# Editing a nanobody against a HicB-like antitoxin

The target is a HicB-like antitoxin domain-containing protein from a toxin-antitoxin system of Alphaproteobacteria.

Target sequence: MDASYYSLIRHAPDNHYVGWVPDLPGVMATGVSEAEIIYRLSRDARELLDKIVAKGLPLPKASTADELPLGDHRGRYRRLLLILG

Starting nanobody, numbered sequentially along the chain: EVQLVESGGGLVQPGGSLRLSCAASGFDFDLYYMSWVRQAPGKGLEWIGRITLGGSTDYNPSLKSLVTISRDNSKNTLYLQMNSLRAEDTATYYCATDVYYDDRRYFDYWGQGTTVTVSS

Predicted complex (target, then binder):
């Protein structure tokens, strides 16, 4: 299956990173580096999407970069497209 | 309707072990990340840990040596194994669906809780 979803990644005050995938509620990770976060988000997102497909359900709608829920926190997040195909 | 029903609580001696279960129904359990949360008498909620769909876990650092979360998706059941229990582990233990959006953790559905008392 080919799918791409944006993640949002920020640096936290205690020198770790937090990442989450707005279109896939529950998919989040914390870690000491962006690389660790990207790996965990991608793994967990693929796992969720594989289970959705196995149940015959439609994949969640993927937001474009402009649709992401940044609100007043636009400068806090780095947007990263996860390619899950 | 969504239901989460915890069981396995009771009285246990300090240093003892206990396994709690959470039976899920009314939703596709294997599509949900799950958490255990506890509330000691007169205290706020304390997150214990979460488990992914594939069984990977993240724990509250203060509790990680005492607890193990597992799940059996074929039985729609979540488990919490607790070891080396102490008086401060006395609490009501809840299972909950774990979601993260808008940069916050939410527990959308909760069980009624099961009470663990650690006392000599």
């Amino acid at each position: 299956m080919d799918a791409s979803y944006y993640s949002l990644i920020r640096h936290a005050p205690d020198n770790h990173y937090v990442g989450w995938v707005p279109d896939l509620p529950g998919v989040m990770a914390t870690g000491v580096s962006e690389a660790e976060i990207i790996y965990r988000l991608s793994r967990d997102a693929r796992e969720l999407l594989d289970k959705i497909v196995a149940k015959g359900l439609p994949l969640p709608k993927a937001s474009t970069a402009d649709e992401l829920p940044l609100g007043d926190h636009r400068g806090r997040y780095r947007r990263l497209l996860l390619i899950l195909g | 309707e969504v239901q989460l029903v915890e069981s396995g609580g009771g009285l246990v001696q300090p240093g003892g072990s206990l396994r709690l279960s959470c039976a899920a129904s009314g939703f596709d359990f294997d599509l949900y990340y799950m958490s255990w949360v506890r509330q000691a008498p007169g205290k706020g909620l304390e997150w214990i840990g979460r488990i992914t769909l594939g069984g990977s876990t993240d724990y509250n650092p203060s509790l990680k040596s005492l607890v193990t979360i597992s799940r059996d998706n074929s039985k729609n059941t979540l488990y919490l194994q607790m070891n080396s229990l102490r008086a401060e582990d006395t609490a009501t233990y809840y299972c909950a669906t774990d979601v993260y959006y808008d940069d916050r953790r939410y527990f959308d559905y909760w069980g009624q809780g099961t009470t663990v008392t650690v006392s000599s």

All structures and binding outcomes here are computed predictions, with no experiments behind them.

## 1. Y33E and Y100L

Problem: The binder's Y33, in CDR1, rests against target G26 and V27 and hydrogen-bonds to the D44 backbone. Its Y100, in CDR3, lies against target W20 and M28. How would a candidate carrying Y33E and Y100L fare against the starting design?

Solution: It is predicted to fare far worse, so the starting design remains the current lead. No reliable binding pose emerges. Losing both aromatic rings probably strips away useful packing.

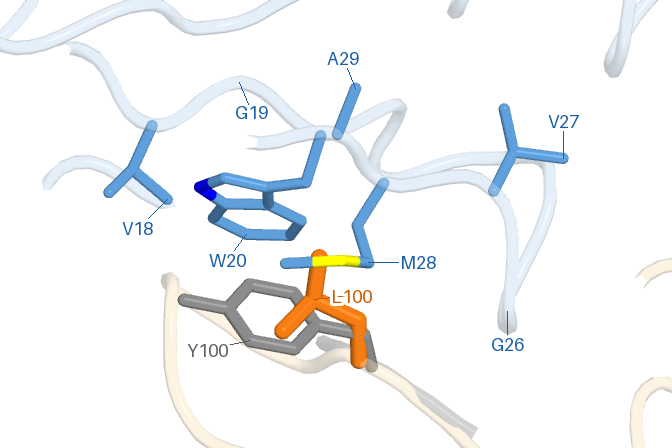
Y100L is overlaid on the earlier pose near target W20 and M28, with the old side chain gray, the new one orange and target residues blue. The close-ups each come from a single predicted structure, whose polar contacts are dashed; the text counts only contacts that most of the models share.

## 2. Y101R and D103G

Problem: In CDR3, Y101 only grazes target W20. Binder D103 nestles against target R10, W20 and Y77, with a salt bridge to R10 and a hydrogen bond to Y77. What do Y101R and D103G do to predicted affinity?

Solution: They reduce it, and the modelled placement is uncertain. Glycine cannot make aspartate's side-chain bonds, a plausible cost, although this pair does not separate the edits.

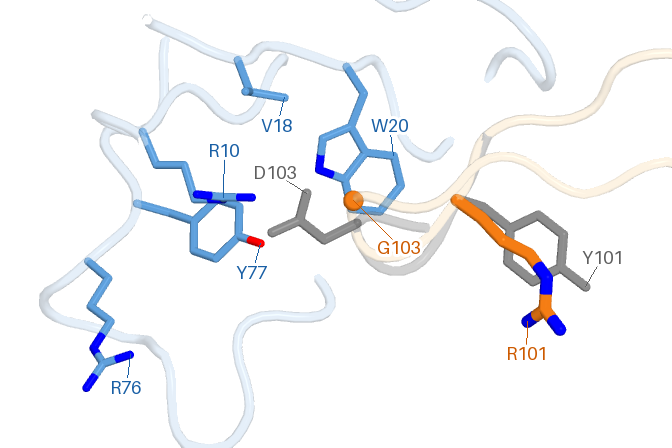
Y101R and D103G are shown with target R10, W20 and Y77.

## 3. Y101R

Problem: Binder Y101 makes only glancing contact with target W20. Is Y101R alone expected to gain affinity?

Solution: Yes, predicted affinity improves, and this candidate becomes the current lead. R101 still only grazes W20, but binder R50 gains a hydrogen bond to the target's M28 backbone. Binder Y100 now meets target G26, bonding backbone to backbone. The benefit may be indirect, through how CDR3 settles.

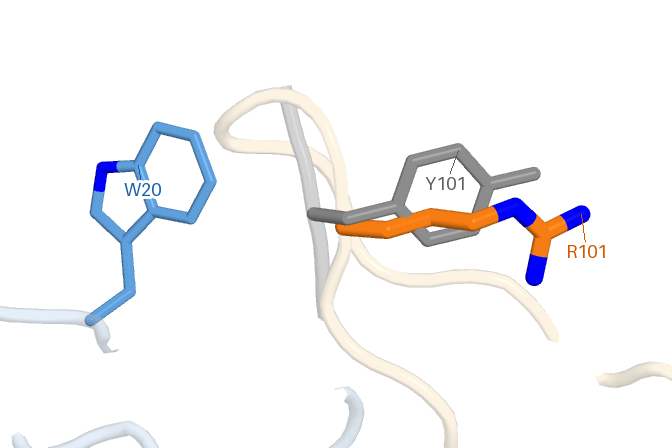
Y101R is shown beside target W20.

## 4. L31R and L53I

Problem: L31 in CDR1 leans on target K51 and K55, while L53 in CDR2 covers E47, L48 and K51 of the same target helix. Should L31R with L53I be avoided?

Solution: Yes, predicted binding drops sharply, with no dependable pose. Arginine would bring positive charge toward two lysines, and isoleucine's different branching may fit the helix poorly.

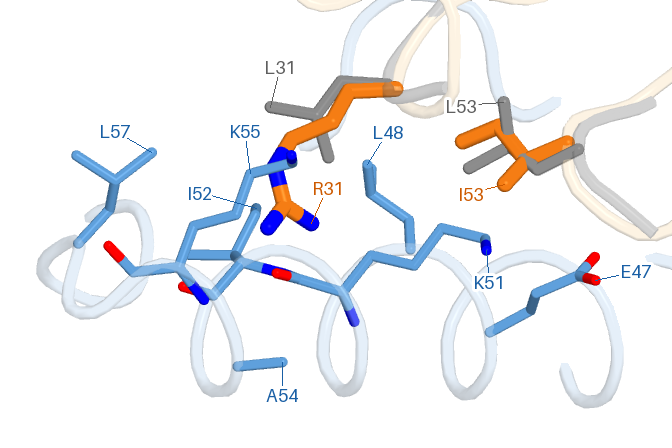
L31R and L53I are overlaid on the earlier pose near target E47, L48, K51 and K55.

## 5. D98E and D103G

Problem: In CDR3, D98 brushes target G26, and D103 bonds to target R10 and Y77. Were the binder to carry D98E and D103G, how would it compare with the current lead?

Solution: It is expected to do far worse, and cannot be placed reliably. D103G has now appeared in two setbacks, casting suspicion on the missing carboxylate without isolating it.

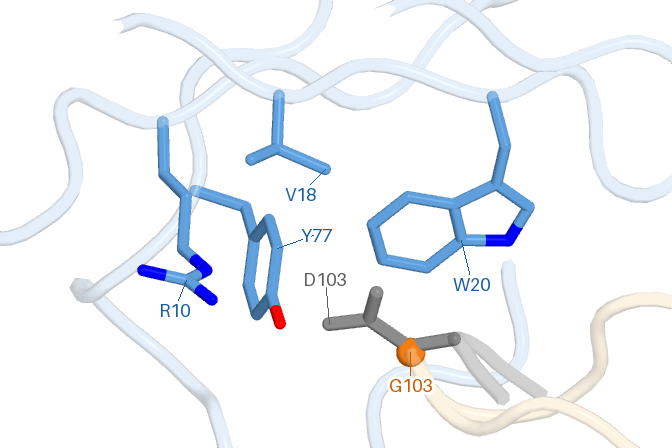
D103G is shown among target R10, V18, W20 and Y77.

## 6. D58W and Y100F

Problem: D58 in CDR2 forms a salt bridge with target R40. Binder Y100 contacts target W20, G26 and M28. What happens to computed affinity with D58W and Y100F?

Solution: It falls steeply, and no convincing complex forms in the prediction. Tryptophan removes the charge that pairs with R40, while phenylalanine lacks tyrosine's hydroxyl. Either loss could matter.

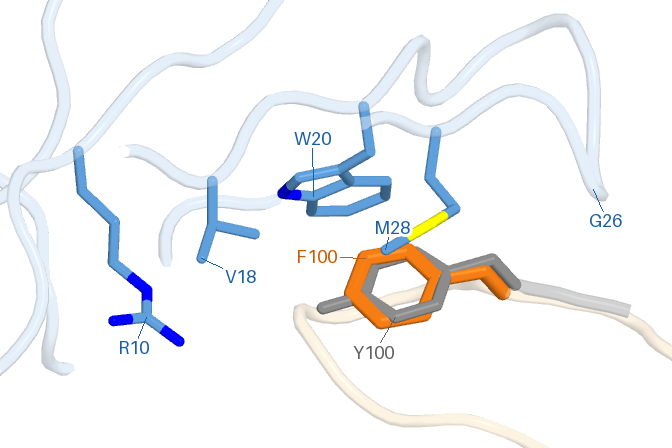
Y100F is shown with target W20, G26 and M28.

## 7. D103E

Problem: Binder D103 sits against target W20, pairs with R10 and hydrogen-bonds to Y77. Does D103E bring a predicted gain in affinity?

Solution: No, it greatly reduces predicted affinity and leaves the pose unresolved. Glutamate keeps the charge but adds a methylene group, suggesting that this site needs the acid at aspartate's shorter reach.

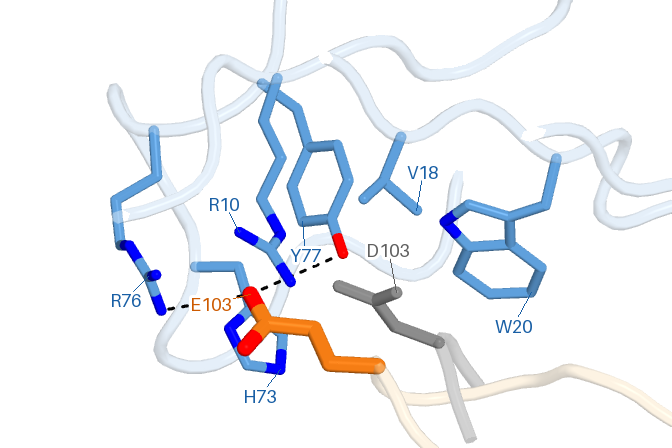
D103E is shown with target R10, W20, H73 and Y77.

## 8. L31I and S56E

Problem: Binder L31 touches target K51 and K55, and S56 in CDR2 hydrogen-bonds to target R43. Are L31I and S56E edits to avoid?

Solution: No, together they boost predicted binding, and both join the current lead. I31 keeps the lysine contacts and adds target L48. E56 forms salt bridges with target R40 and R43, though it lies near the like-charged D44. Binder Y100 gains target V18 but loses its packing and backbone bond with G26. Better helix packing, charge pairing or both could explain the gain.

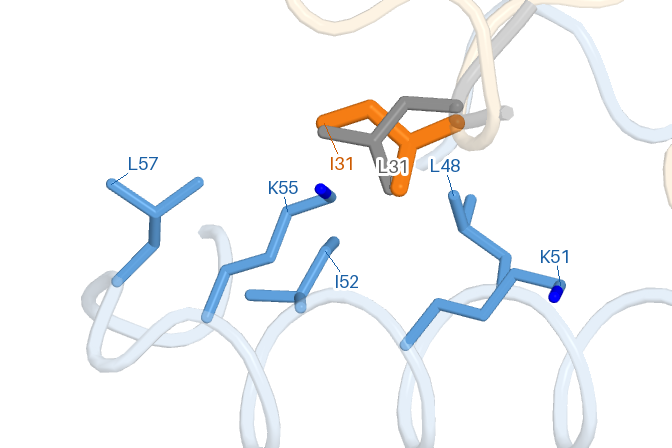
L31I is shown with target L48, K51 and K55.

## 9. T52I and D103T

Problem: T52 in CDR2 scarcely reaches target D44. In the current lead, D103 pairs with target R76 as well as R10, and still contacts W20 and Y77. How would a candidate with T52I and D103T fare?

Solution: Far worse, by prediction, with no trustworthy pose. Threonine is polar but uncharged, so forfeiting the salt bridges is a likely cause. T52I may contribute too.

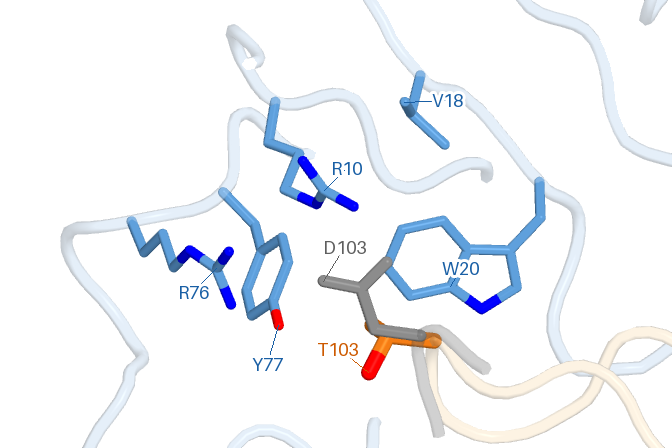
D103T is overlaid on the earlier pose near target R10, R76 and Y77.

## 10. D103G

Problem: Binder D103 engages target R10, W20, R76 and Y77. What does D103G by itself do to modelled affinity?

Solution: It reduces it. G103 only skims R10, W20 and Y77, and the salt bridges and hydrogen bond vanish. This isolates the aspartate's contribution, which probably comes from those polar bonds and its close fit.

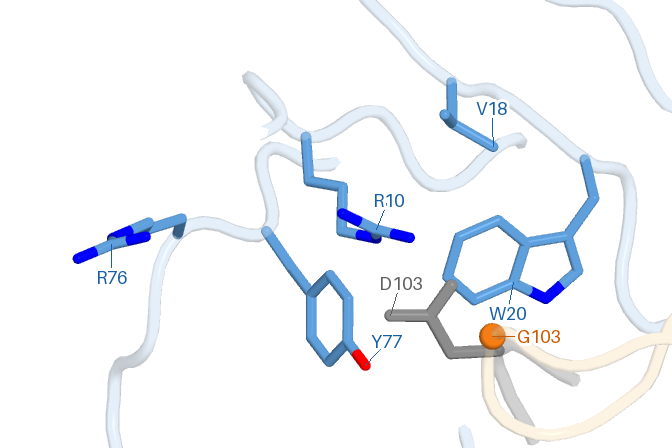
D103G is shown with target R10, W20, R76 and Y77.

## 11. E56S and Y100F

Problem: Binder E56 pairs with target R40 and R43. Binder Y100 lies across target V18, W20 and M28 and shares a backbone hydrogen bond with P25. Do E56S and Y100F raise expected affinity?

Solution: No, they lower it greatly. S56 hardly reaches R43, and the salt bridges disappear. F100 keeps the ring's packing partners but loses the P25 bond. Lost polar interactions seem responsible, though the cost cannot be divided between the edits.

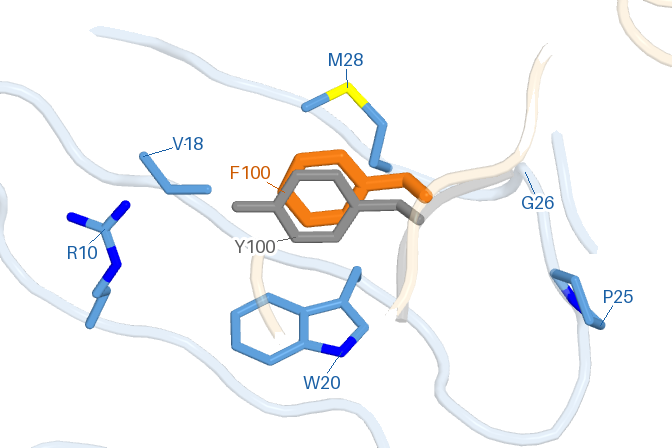
Y100F is shown with target V18, W20, P25 and M28.

## 12. D98E and Y106H

Problem: In CDR3, D98 lightly brushes target G26, and Y106 has no lasting contact with the target. Should D98E with Y106H be avoided?

Solution: No, predicted binding improves, and this candidate becomes the current lead. E98 still only brushes G26, and H106 finds no consistent partner. The contacts do not explain the improvement.

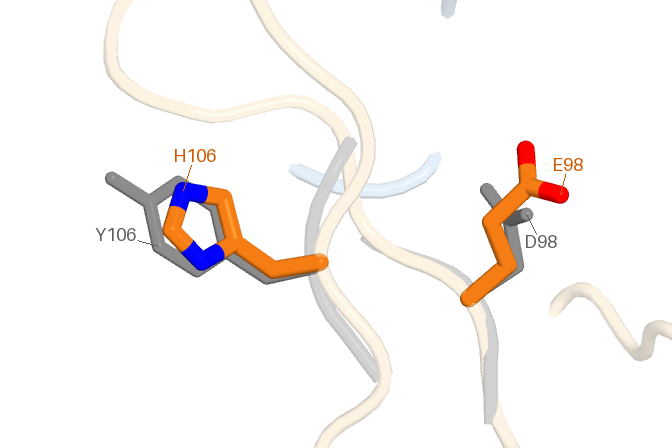
D98E and Y106H are shown with no target residue close enough to draw.

## 13. G54K

Problem: G54 in CDR2 hydrogen-bonds through its backbone to target E47. Were the binder to carry G54K, how would it compare with the current lead?

Solution: It is predicted to be far worse. K54 keeps the backbone bond and adds packing against E47, so the contacts offer no explanation. Perhaps this turn needs a backbone shape that glycine adopts most easily.

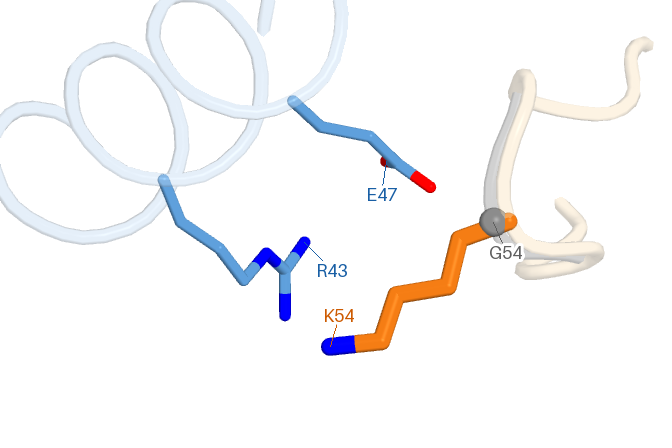
G54K is shown with target R43 and E47.

## 14. D28Y and D30W

Problem: In CDR1, D28 rests against target K55, and D30 forms a salt bridge with it. What do D28Y and D30W do to predicted affinity?

Solution: They cut it sharply, and the binder has no well-defined placement. Replacing small acids with bulky, neutral rings probably sacrifices attraction to this lysine-bearing end of the helix.

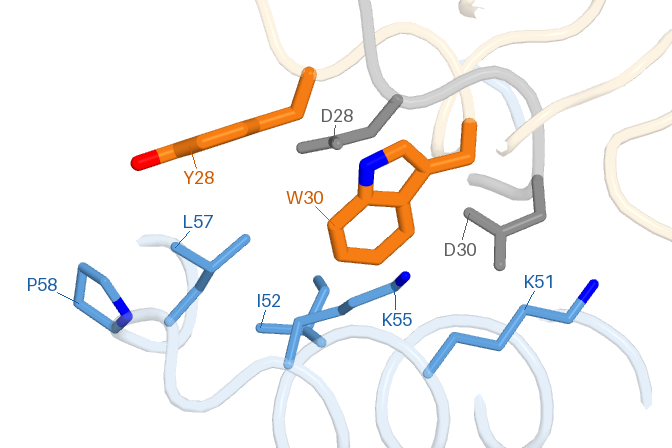
D28Y and D30W are shown with target K51, K55 and L57.

## 15. Y33L and V99Y

Problem: Binder Y33 covers G26 and V27 in a target loop, and V99 in CDR3 touches that loop's P25. Are Y33L and V99Y expected to gain affinity?

Solution: No, computed affinity is much lower. L33 retains only G26, and Y99 makes no stable contact. Binder I31 loses target K55, binder L53 loses target K51, and binder R50 loses its bond to G26. Binder D28 gains a salt bridge to K55 and E56 gains packing on target R40, but these do not compensate. Such scattered changes suggest a shifted interface.

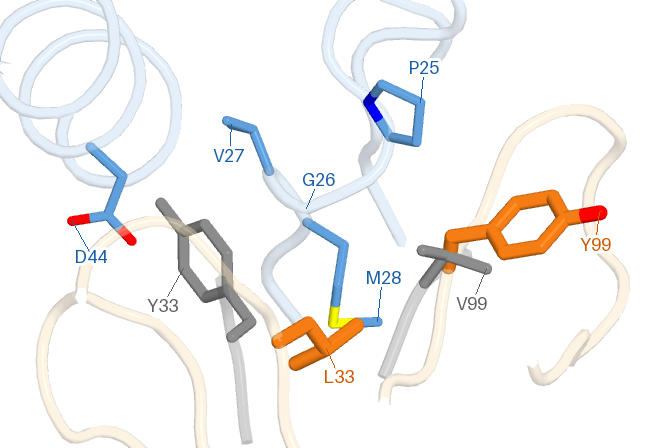
Y33L and V99Y are shown with target P25, G26 and V27.

## 16. E56D and Y100R

Problem: In the current lead, E56 pairs with target R43, while Y100 spans target V18, W20 and M28 and bonds to the P25 backbone. Should E56D with Y100R be avoided?

Solution: Yes, modelled binding drops steeply. D56 keeps the salt bridge but sits near the target's negative D44, and R100 loses V18 while retaining the other contacts. Binder Y33 gains packing and a hydrogen bond with D44, while R50 loses its bond to target G26. Acid repulsion, or a charge on a hydrophobic patch, may be the cost.

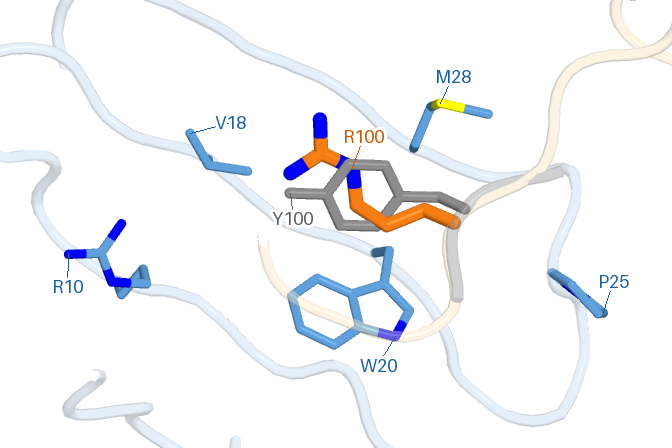
Y100R is shown with target R10, V18, W20 and M28.

## 17. D28Q and G54R

Problem: Binder D28 touches target K55, and the binder's G54 backbone bonds to target E47. How would D28Q with G54R fare against the current lead?

Solution: It is expected to fare far worse. Q28 adds a hydrogen bond to K55 and reaches target L57. R54 forms a salt bridge with E47, but the backbone bond disappears, and binder L53 loses contact with E47. As with G54K, a side chain here may distort the turn, although D28Q could share the blame.

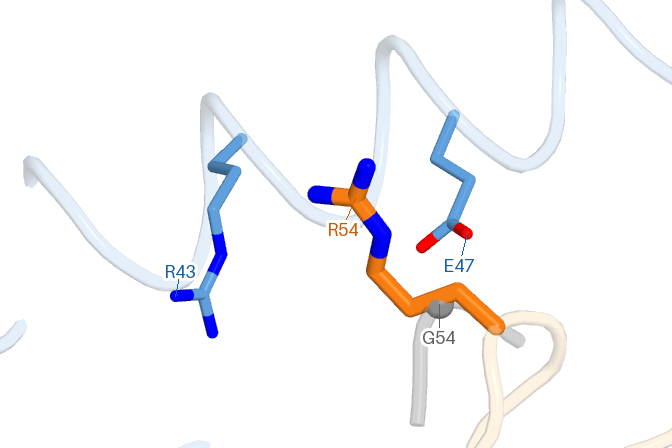
G54R is shown with target R43 and E47.

## 18. L53T and G54S

Problem: Binder L53 lies along target E47, L48 and K51, beside the backbone bond from binder G54 to E47. What do L53T and G54S do to computed affinity?

Solution: They reduce it greatly. T53 keeps only K51, S54 hydrogen-bonds to E47, and binder D30 gains packing against target K55. The smaller, polar threonine probably covers the helix poorly, and losing glycine may again hurt.

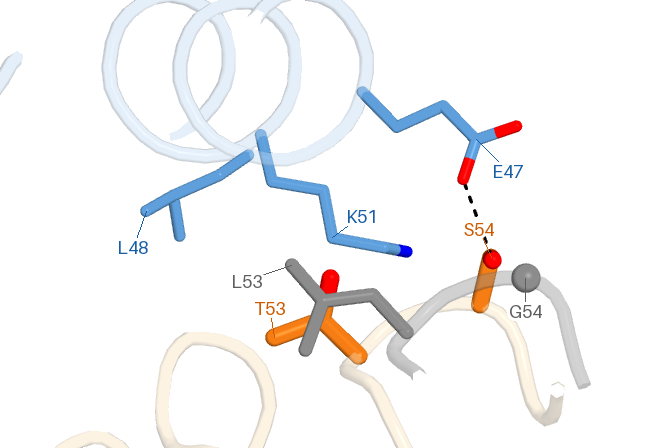
L53T and G54S are shown with target E47, L48 and K51.

## What the predictions favor

Candidate 12 is the best overall, carrying L31I, S56E, D98E, Y101R and Y106H. It is predicted to bind far better than the starting design, with moderate confidence in its modelled interface.

Final sequence: EVQLVESGGGLVQPGGSLRLSCAASGFDFDIYYMSWVRQAPGKGLEWIGRITLGGETDYNPSLKSLVTISRDNSKNTLYLQMNSLRAEDTATYYCATEVYRDDRRHFDYWGQGTTVTVSS

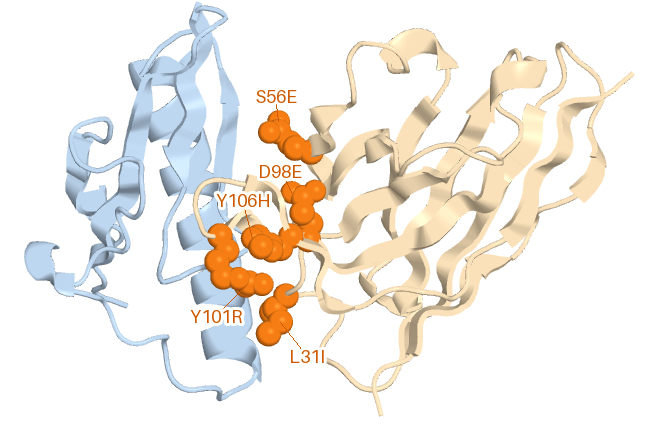
The final complex shows the target in pale blue and the binder in pale orange, with side chains that differ from the start as orange spheres.

The predictions favor binder acids facing the target's positive charges: D30 at K55, E56 at R43, D58 at R40 and D103 at R10. Aspartate 103, which also hydrogen-bonds to target H73 and Y77 in the final model, has the clearest support, since even glutamate fares far worse.

They also favor aliphatic side chains at binder positions 31 and 53 against the helix around target L48. Binder Y33 and V99 cover the target's P25 to V27 loop, while binder R50 bonds to the target backbone at G26 and M28. Tyrosine at binder position 100 suits the target's V18, W20 and M28 patch. The evidence for these packing preferences comes from paired edits.

The predictions argue against replacing binder G54 or D103 and, less directly, against trading interface acids for bulky rings or putting positive charge at positions 31 and 100. Residues with little target contact, such as binder R101, can still improve predicted binding, whereas extra contacts alone do not assure a gain.